Biochemist: The target is a bacterial transcriptional regulator of the MarR family, possibly just one domain of it.

Its sequence is: MDAPYQLIGQFLREHPDVFCVDCLAKAIEASPSQVSMATQRLLAGEAAFAARLDICSRCARRRMVIRAAA

The starting design, a 94-residue minibinder, is: SLKLEQRLFKAFLRVWAKIIERNFPDEEDVEEVERAIEKIINNLGGIEEAIEELRKIKERVKNEELRDFIELLIQDIENFIEFEKEEEEEEQLQ

The predicted pose of the binder on its target:
């Protein structure tokens, strides 16, 4: 459980783009349910990550996306 | 215990409500979506009923973009339900 949020956090810090849950799940090879909770945990942290509606950098669809805060 | 994850999910639903309100300020259906979200926040036991309300709203919403966002919201809620189910199954195996 905790491993996905660490991997996602590292991935987002290394890739300063915006990603939806489905594309993160593919990148980390984890289920959407696990990735969704992991991203919620990251967003609850101290302003290190942010969510908004935007075009996902990988699938090019308008999604709820997450990125490392710049 | 899933109390942390439930708290995180409720906070995330508040983010959803804020984003929808800001992106669709003139849509009358937004109030019904926000009401369904609030039902989940106030009572996770009613989450399946609230999903059904959201599906009905989605079917009648004329704004295609809002309809798409309601579908994305439903998917995030379903991801949480699946997460809880997976965690309960894992605990039973231990």
């Amino acid at each position: 459980m905790d491993a996905p949020y660490q991997l996602i956090g590292q991935f987002l810090r290394e890739h300063p783009d915006v990603f939806c849950v489905d594309c993160l799940a593919k990148a980390i090879e984890a289920s959407p349910s696990q990735v969704s909770m992991a991203t919620q945990r990251l967003l609850a942290g101290e302003a290190a990550f942010a969510a908004r509606l935007d075009i996902c950098s990988r699938c090019a669809r308008r999604r709820m996306v997450i990125r490392a805060a710049a | 215990s899933l109390k942390l994850e439930q708290r995180l999910f409720k906070a995330f639903l508040r983010v959803w409500a804020k984003i929808i309100e800001r992106n669709f300020p003139d849509e009358e259906d937004v109030e019904e979506v926000e009401r369904a979200i609030e039902k989940i926040i106030n009572n996770l036991g009613g989450i399946e009923e609230a999903i059904e309300e959201l599906r009905k709203i989605k079917e009648r919403v004329k704004n295609e973009e809002l309809r798409d966002f309601i579908e994305l919201l439903i998917q995030d809620i379903e991801n949480f339900i699946e997460f809880e189910k997976e965690e309960e199954e894992e605990e039973q195996l231990q």

Where do they meet?

Structural biologist: The target offers a helical face, including S33, Q34, M37, Q40 and R41, and neighboring strands carrying L53, R62, R63 and M64. The binder covers both with helices 1 and 4. All structures and outcomes here are computed, with no binding measurements behind them.

Biochemist: How does the binder fare with L8E, F69V and L72S?

Structural biologist: That candidate is a predicted gain and becomes the working design. On helix 1, E8 keeps leucine's contacts with target M37 and R41 and adds a salt bridge to R41, as does the binder's E5. On helix 4, the smaller V69 retains target L53 but loses R62. S72 still rests against target R63 and now hydrogen-bonds to the M64 backbone. The new polar contacts may help, but the credit cannot be divided.

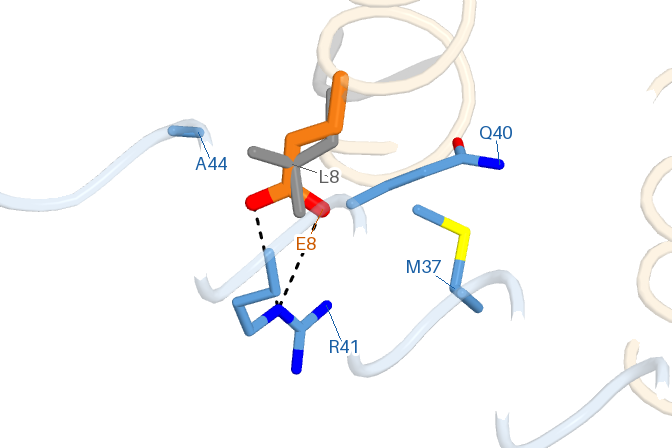
L8E is shown near target M37, Q40, R41 and A44, with the old side chain gray, the new one orange and target residues blue. Each close-up shows one of several predicted models, with close polar atoms joined by dashes; the text goes by what most predictions agree on, which may be fewer bonds.

Biochemist: What about L4F with E5V?

Structural biologist: The pair ranks far worse. L4 only grazes target R41, and F4 finds no lasting contact. V5 cannot form glutamate's salt bridge to R41 and hardly reaches target M37, while the binder's E8 loses its own bridge. Position 5 seems the likelier cause, though it is not isolated.

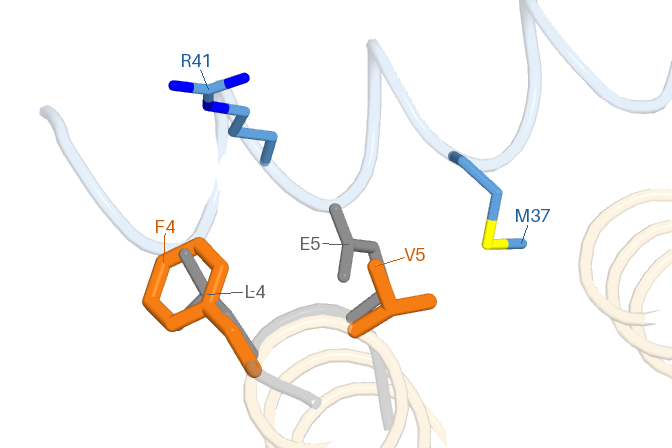
E5V and L4F are shown with target M37 and R41.

Biochemist: And E5D alone?

Structural biologist: It is predicted to diminish binding sharply. Aspartate keeps the charge but is one methylene shorter, and here it holds neither target M37 nor R41. The binder shifts, and its W16 and I19 come off target L53. Charge alone is apparently insufficient without glutamate's reach.

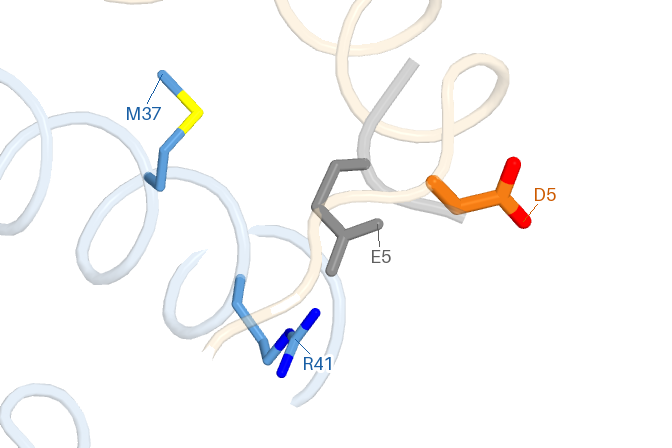
E5D is shown with target M37 and R41.

Biochemist: What does V69Q do?

Structural biologist: The calculation strongly disfavors it. Q69 still touches target L53 and adds a hydrogen bond to the R62 backbone, but the binder's W16 loses L53 and S72 loses target R63. A polar amide may sit poorly in this nonpolar patch.

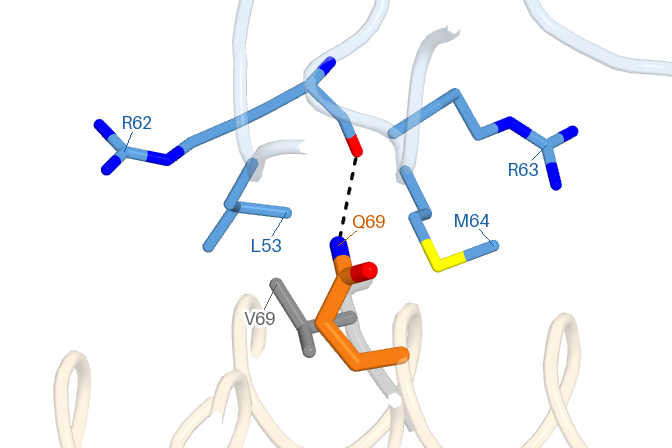
V69Q is shown with target L53, R62, R63 and M64.

Biochemist: How about F83H, farther along helix 4?

Structural biologist: That is a large predicted loss. F83 lies across target S33, Q34 and M37, whereas histidine keeps only M37. The smaller, more polar ring probably covers this helical face less well.

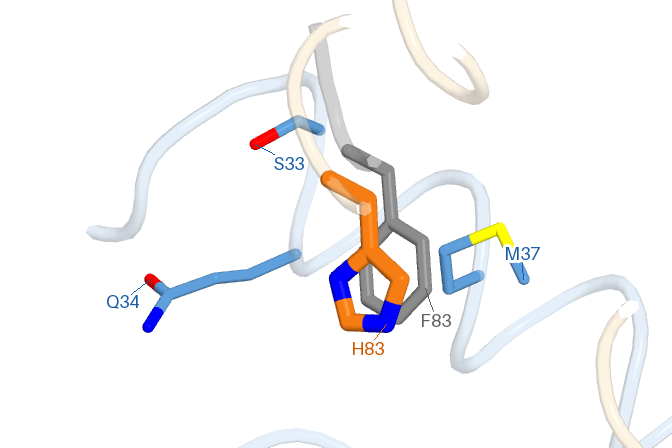
F83H is shown with target S33, Q34 and M37.

Biochemist: Suppose W16M, S72V and E86Q come together.

Structural biologist: They are computed to be highly unfavorable. M16 keeps target M64 but lacks tryptophan's contact with L53. V72 has no hydroxyl for the M64 backbone, and Q86 drops glutamate's hydrogen bonds to target S33 and Q34. The binder also moves, and any of these changes could contribute.

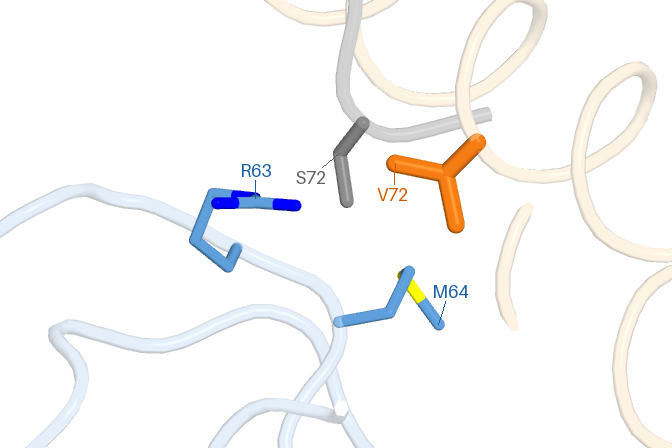
S72V is shown with target R63 and M64.

Biochemist: What happens with F9I and D68Q?

Structural biologist: This candidate ranks much worse. F9 on helix 1 only brushes target Q40, and D68 on helix 4 only brushes target R62, yet after the substitutions the binder cannot be placed with confidence. Such light contacts do not explain the result.

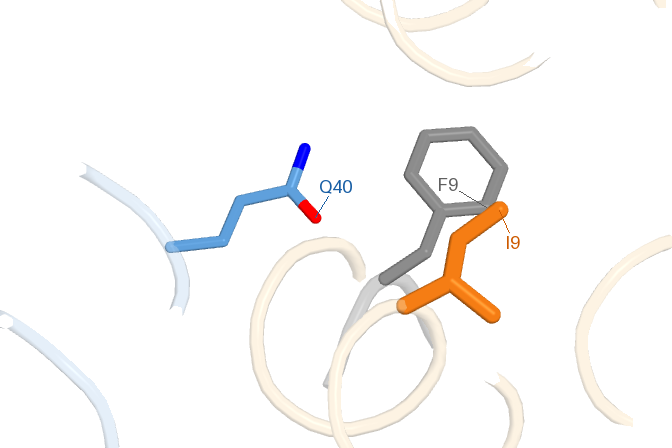
F9I is shown with target Q40.

Biochemist: And D76N, on helix 4?

Structural biologist: It comes out as a predicted loss. D76 lies at the fringe of target V21, S36 and M64. The neutral asparagine gains a hydrogen bond to target Q40, but the binder's E8 leaves target M37 and W16 leaves L53. The new bond may not repay the lost packing.

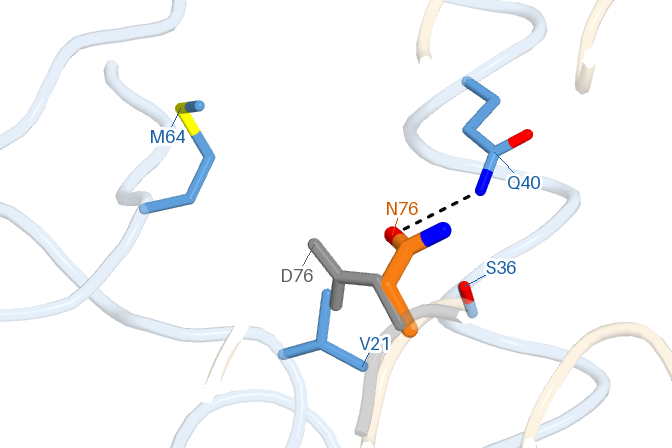
D76N is shown with target V21, S36, Q40 and M64.

Biochemist: How do E8I and E90K fare?

Structural biologist: They are predicted to boost binding, and both enter the working design. I8 keeps target M37 and R41 and extends to Q40 and A44, although neither it nor the binder's E5 now has a salt bridge to R41. Where E90 made no lasting contact, K90 skims target Q34, and the binder's E87 gains a hydrogen bond to that residue. Broader nonpolar packing at position 8 plausibly outweighs the lost bridges, but K90 may contribute too.

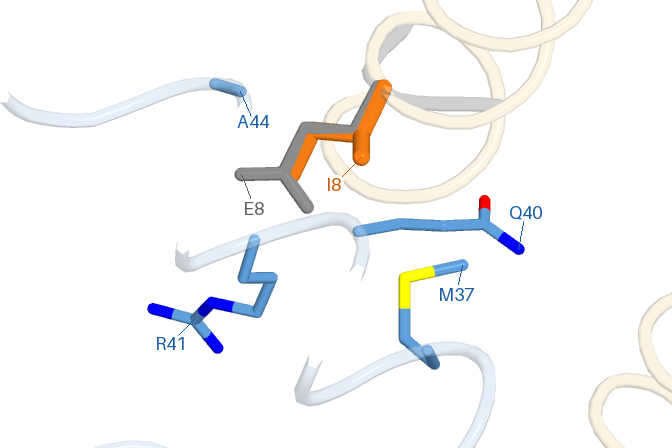
E8I is shown with target M37, Q40, R41 and A44.

Biochemist: What about E86T with K90L?

Structural biologist: The ranking is essentially unchanged, so the working design stays. T86 gives up the hydrogen bonds to target S33 and Q34, and L90 loses lysine's faint contact with Q34. These polar contacts near the end of helix 4 therefore seem dispensable.

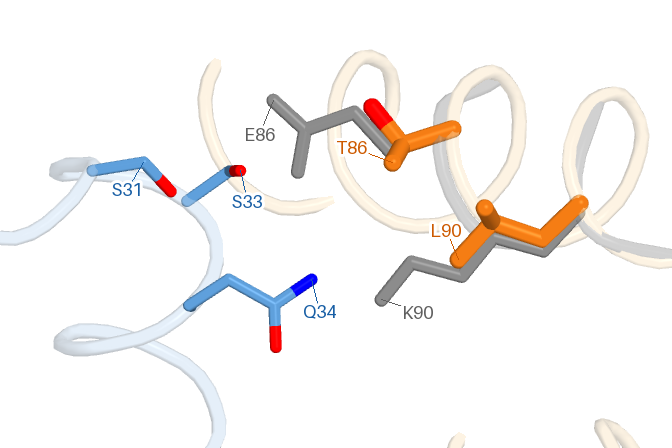
E86T and K90L are shown with target S31, S33 and Q34.

Biochemist: And E5D, I8L and F12G, all on helix 1?

Structural biologist: The predicted loss is large. D5 does touch target M37 this time, while L8 keeps M37 and R41 but loses Q40 and A44. F12 spans target Q40, L43, M64 and I66, and glycine leaves only a trace of contact with Q40. Removing the ring probably opens a gap, and glycine tends to destabilize helices. However, E5D was costly by itself, so F12G cannot take all the blame.

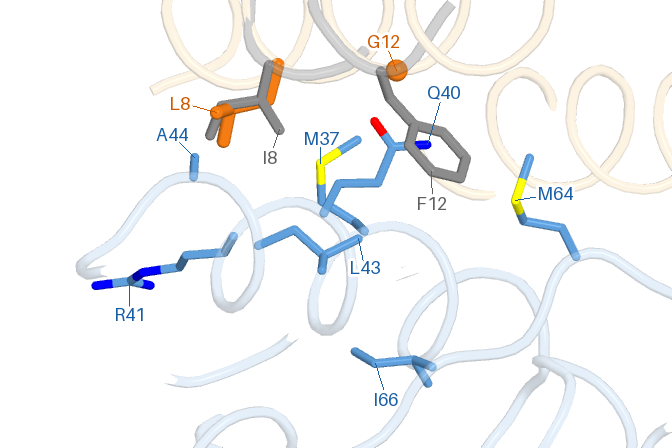
I8L and F12G are shown with target M37, Q40, R41, L43, A44, M64 and I66.

Biochemist: What comes of E65D, Q75V and F80S on helix 4?

Structural biologist: The set is heavily disfavored by the calculation. D65 preserves the salt bridge to target R62 but not the packing against it. V75, like glutamine, hardly engages the target. S80 trades phenylalanine's contact with target M37 for a hydrogen bond to Q40, and the binder's I8 also loses M37. Uncovering that methionine is one plausible cost.

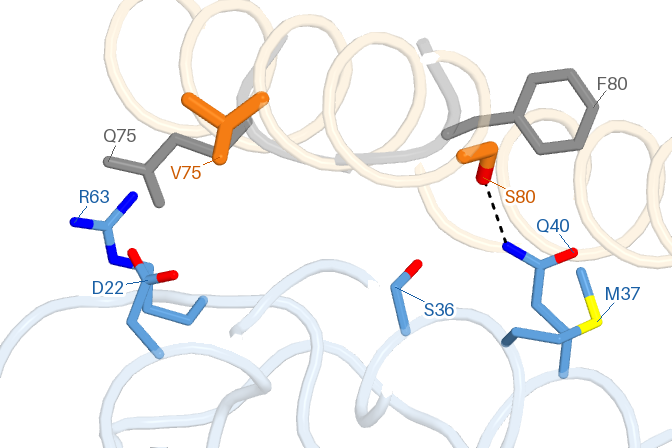
F80S and Q75V are shown with target D22, S36, M37, Q40 and R63.

Biochemist: How does I19R on helix 1 compare?

Structural biologist: It is computed to be about neutral and is not carried forward. Like isoleucine, arginine lies against target L53 and M64, and it replaces packing on A51 with a hydrogen bond to that residue's backbone. Its long aliphatic stem presumably stands in for the nonpolar side chain.

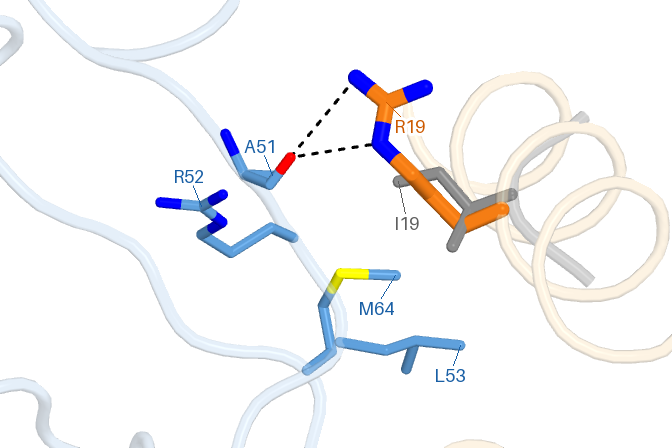
I19R is shown with target A51, R52, L53 and M64.

Biochemist: And V69L, Q75D and D76W?

Structural biologist: Together they rank far worse. L69 keeps target L53 but loses R62. D75 forms a salt bridge with target R63, yet sits close to the like-charged D22. W76 packs against target V21, Q40 and M64, where aspartate made little contact, while the binder's I8 loses M37, R41 and A44. The bulky ring may push helix 1 away, and charge repulsion may add to the cost.

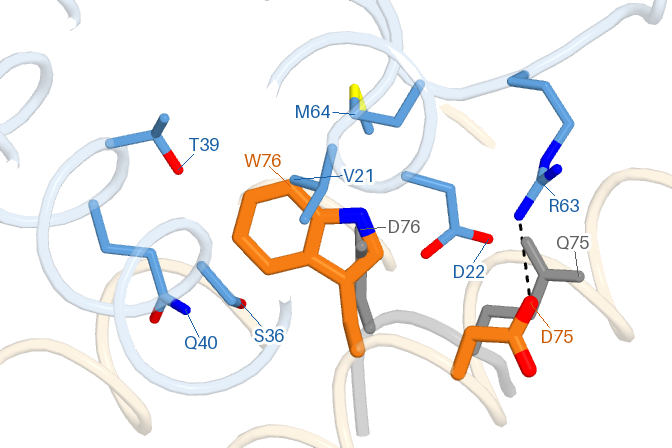
D76W and Q75D are shown with target V21, D22, S36, T39, Q40, R63 and M64.

Biochemist: What does F83P do?

Structural biologist: It is predicted to diminish binding greatly. Proline retains none of the ring's contacts with target S33, Q34 and M37, and it may also distort helix 4. As with histidine, the result suggests that this face needs a broad nonpolar cover.

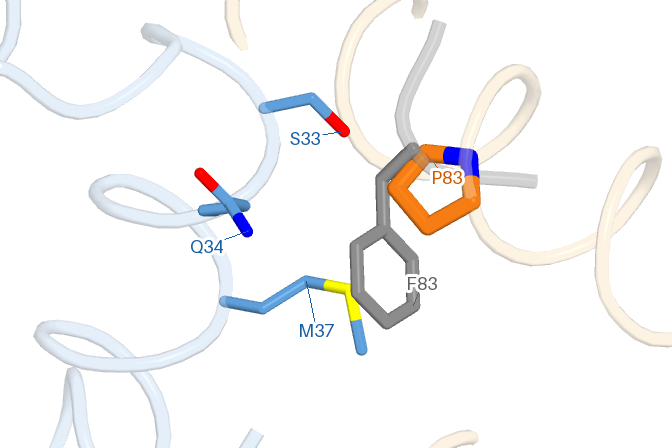
F83P is shown with target S33, Q34 and M37.

Biochemist: And V69F?

Structural biologist: This return to the starting residue is favored by the calculation and joins the working design. F69 keeps valine's contacts with target L53 and R62 and also reaches R63. The binder's D68 now packs against R62 and takes over the salt bridge from E65. The ring probably fills the space along these strands better, which hints that the earlier gain came despite F69V.

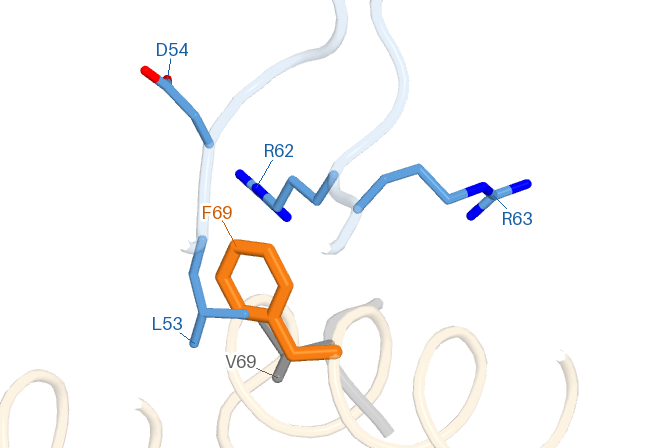
V69F is shown with target L53, D54, R62 and R63.

Biochemist: Which design is best overall?

Structural biologist: That last candidate, which ranks far better than the start and has a confidently predicted interface. Its net substitutions are L8I, L72S and E90K.

Its sequence is: SLKLEQRIFKAFLRVWAKIIERNFPDEEDVEEVERAIEKIINNLGGIEEAIEELRKIKERVKNEELRDFIESLIQDIENFIEFEKEEEEKEQLQ

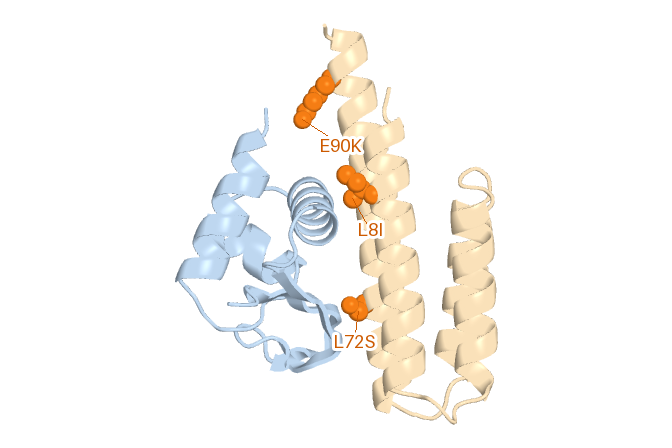
The whole final complex is shown with the target pale blue, the binder pale orange and side chains that differ from the start as orange spheres.

Biochemist: So what does this target want from a binder?

Structural biologist: The predictions favor nonpolar cover over both parts of the site. On the target's helical face, M37 is surrounded by the binder's E5, I8, F80 and F83. The single substitutions support glutamate over aspartate at 5 and phenylalanine at 83. Isoleucine at 8, phenylalanine at 80 and the F12 ring linking target Q40 and L43 to M64 also look useful, though they are tested only in combinations.

On the strands, target L53 is covered by the binder's W16, I19 and F69. Phenylalanine is the preferred residue tried at 69, while position 19 also accepts arginine. The binder's S72 offers a hydroxyl to the target's M64 backbone, and D68 pairs with target R62, although neither benefit is isolated. Positions 86 and 90 appear tolerant.

The calculation argues against shrinking the interface aromatics or making them polar, placing proline at 83, and replacing D76 with asparagine or possibly a bulky ring. Above all, it tends to disfavor gaining a hydrogen bond at the expense of packing around target M37 and L53.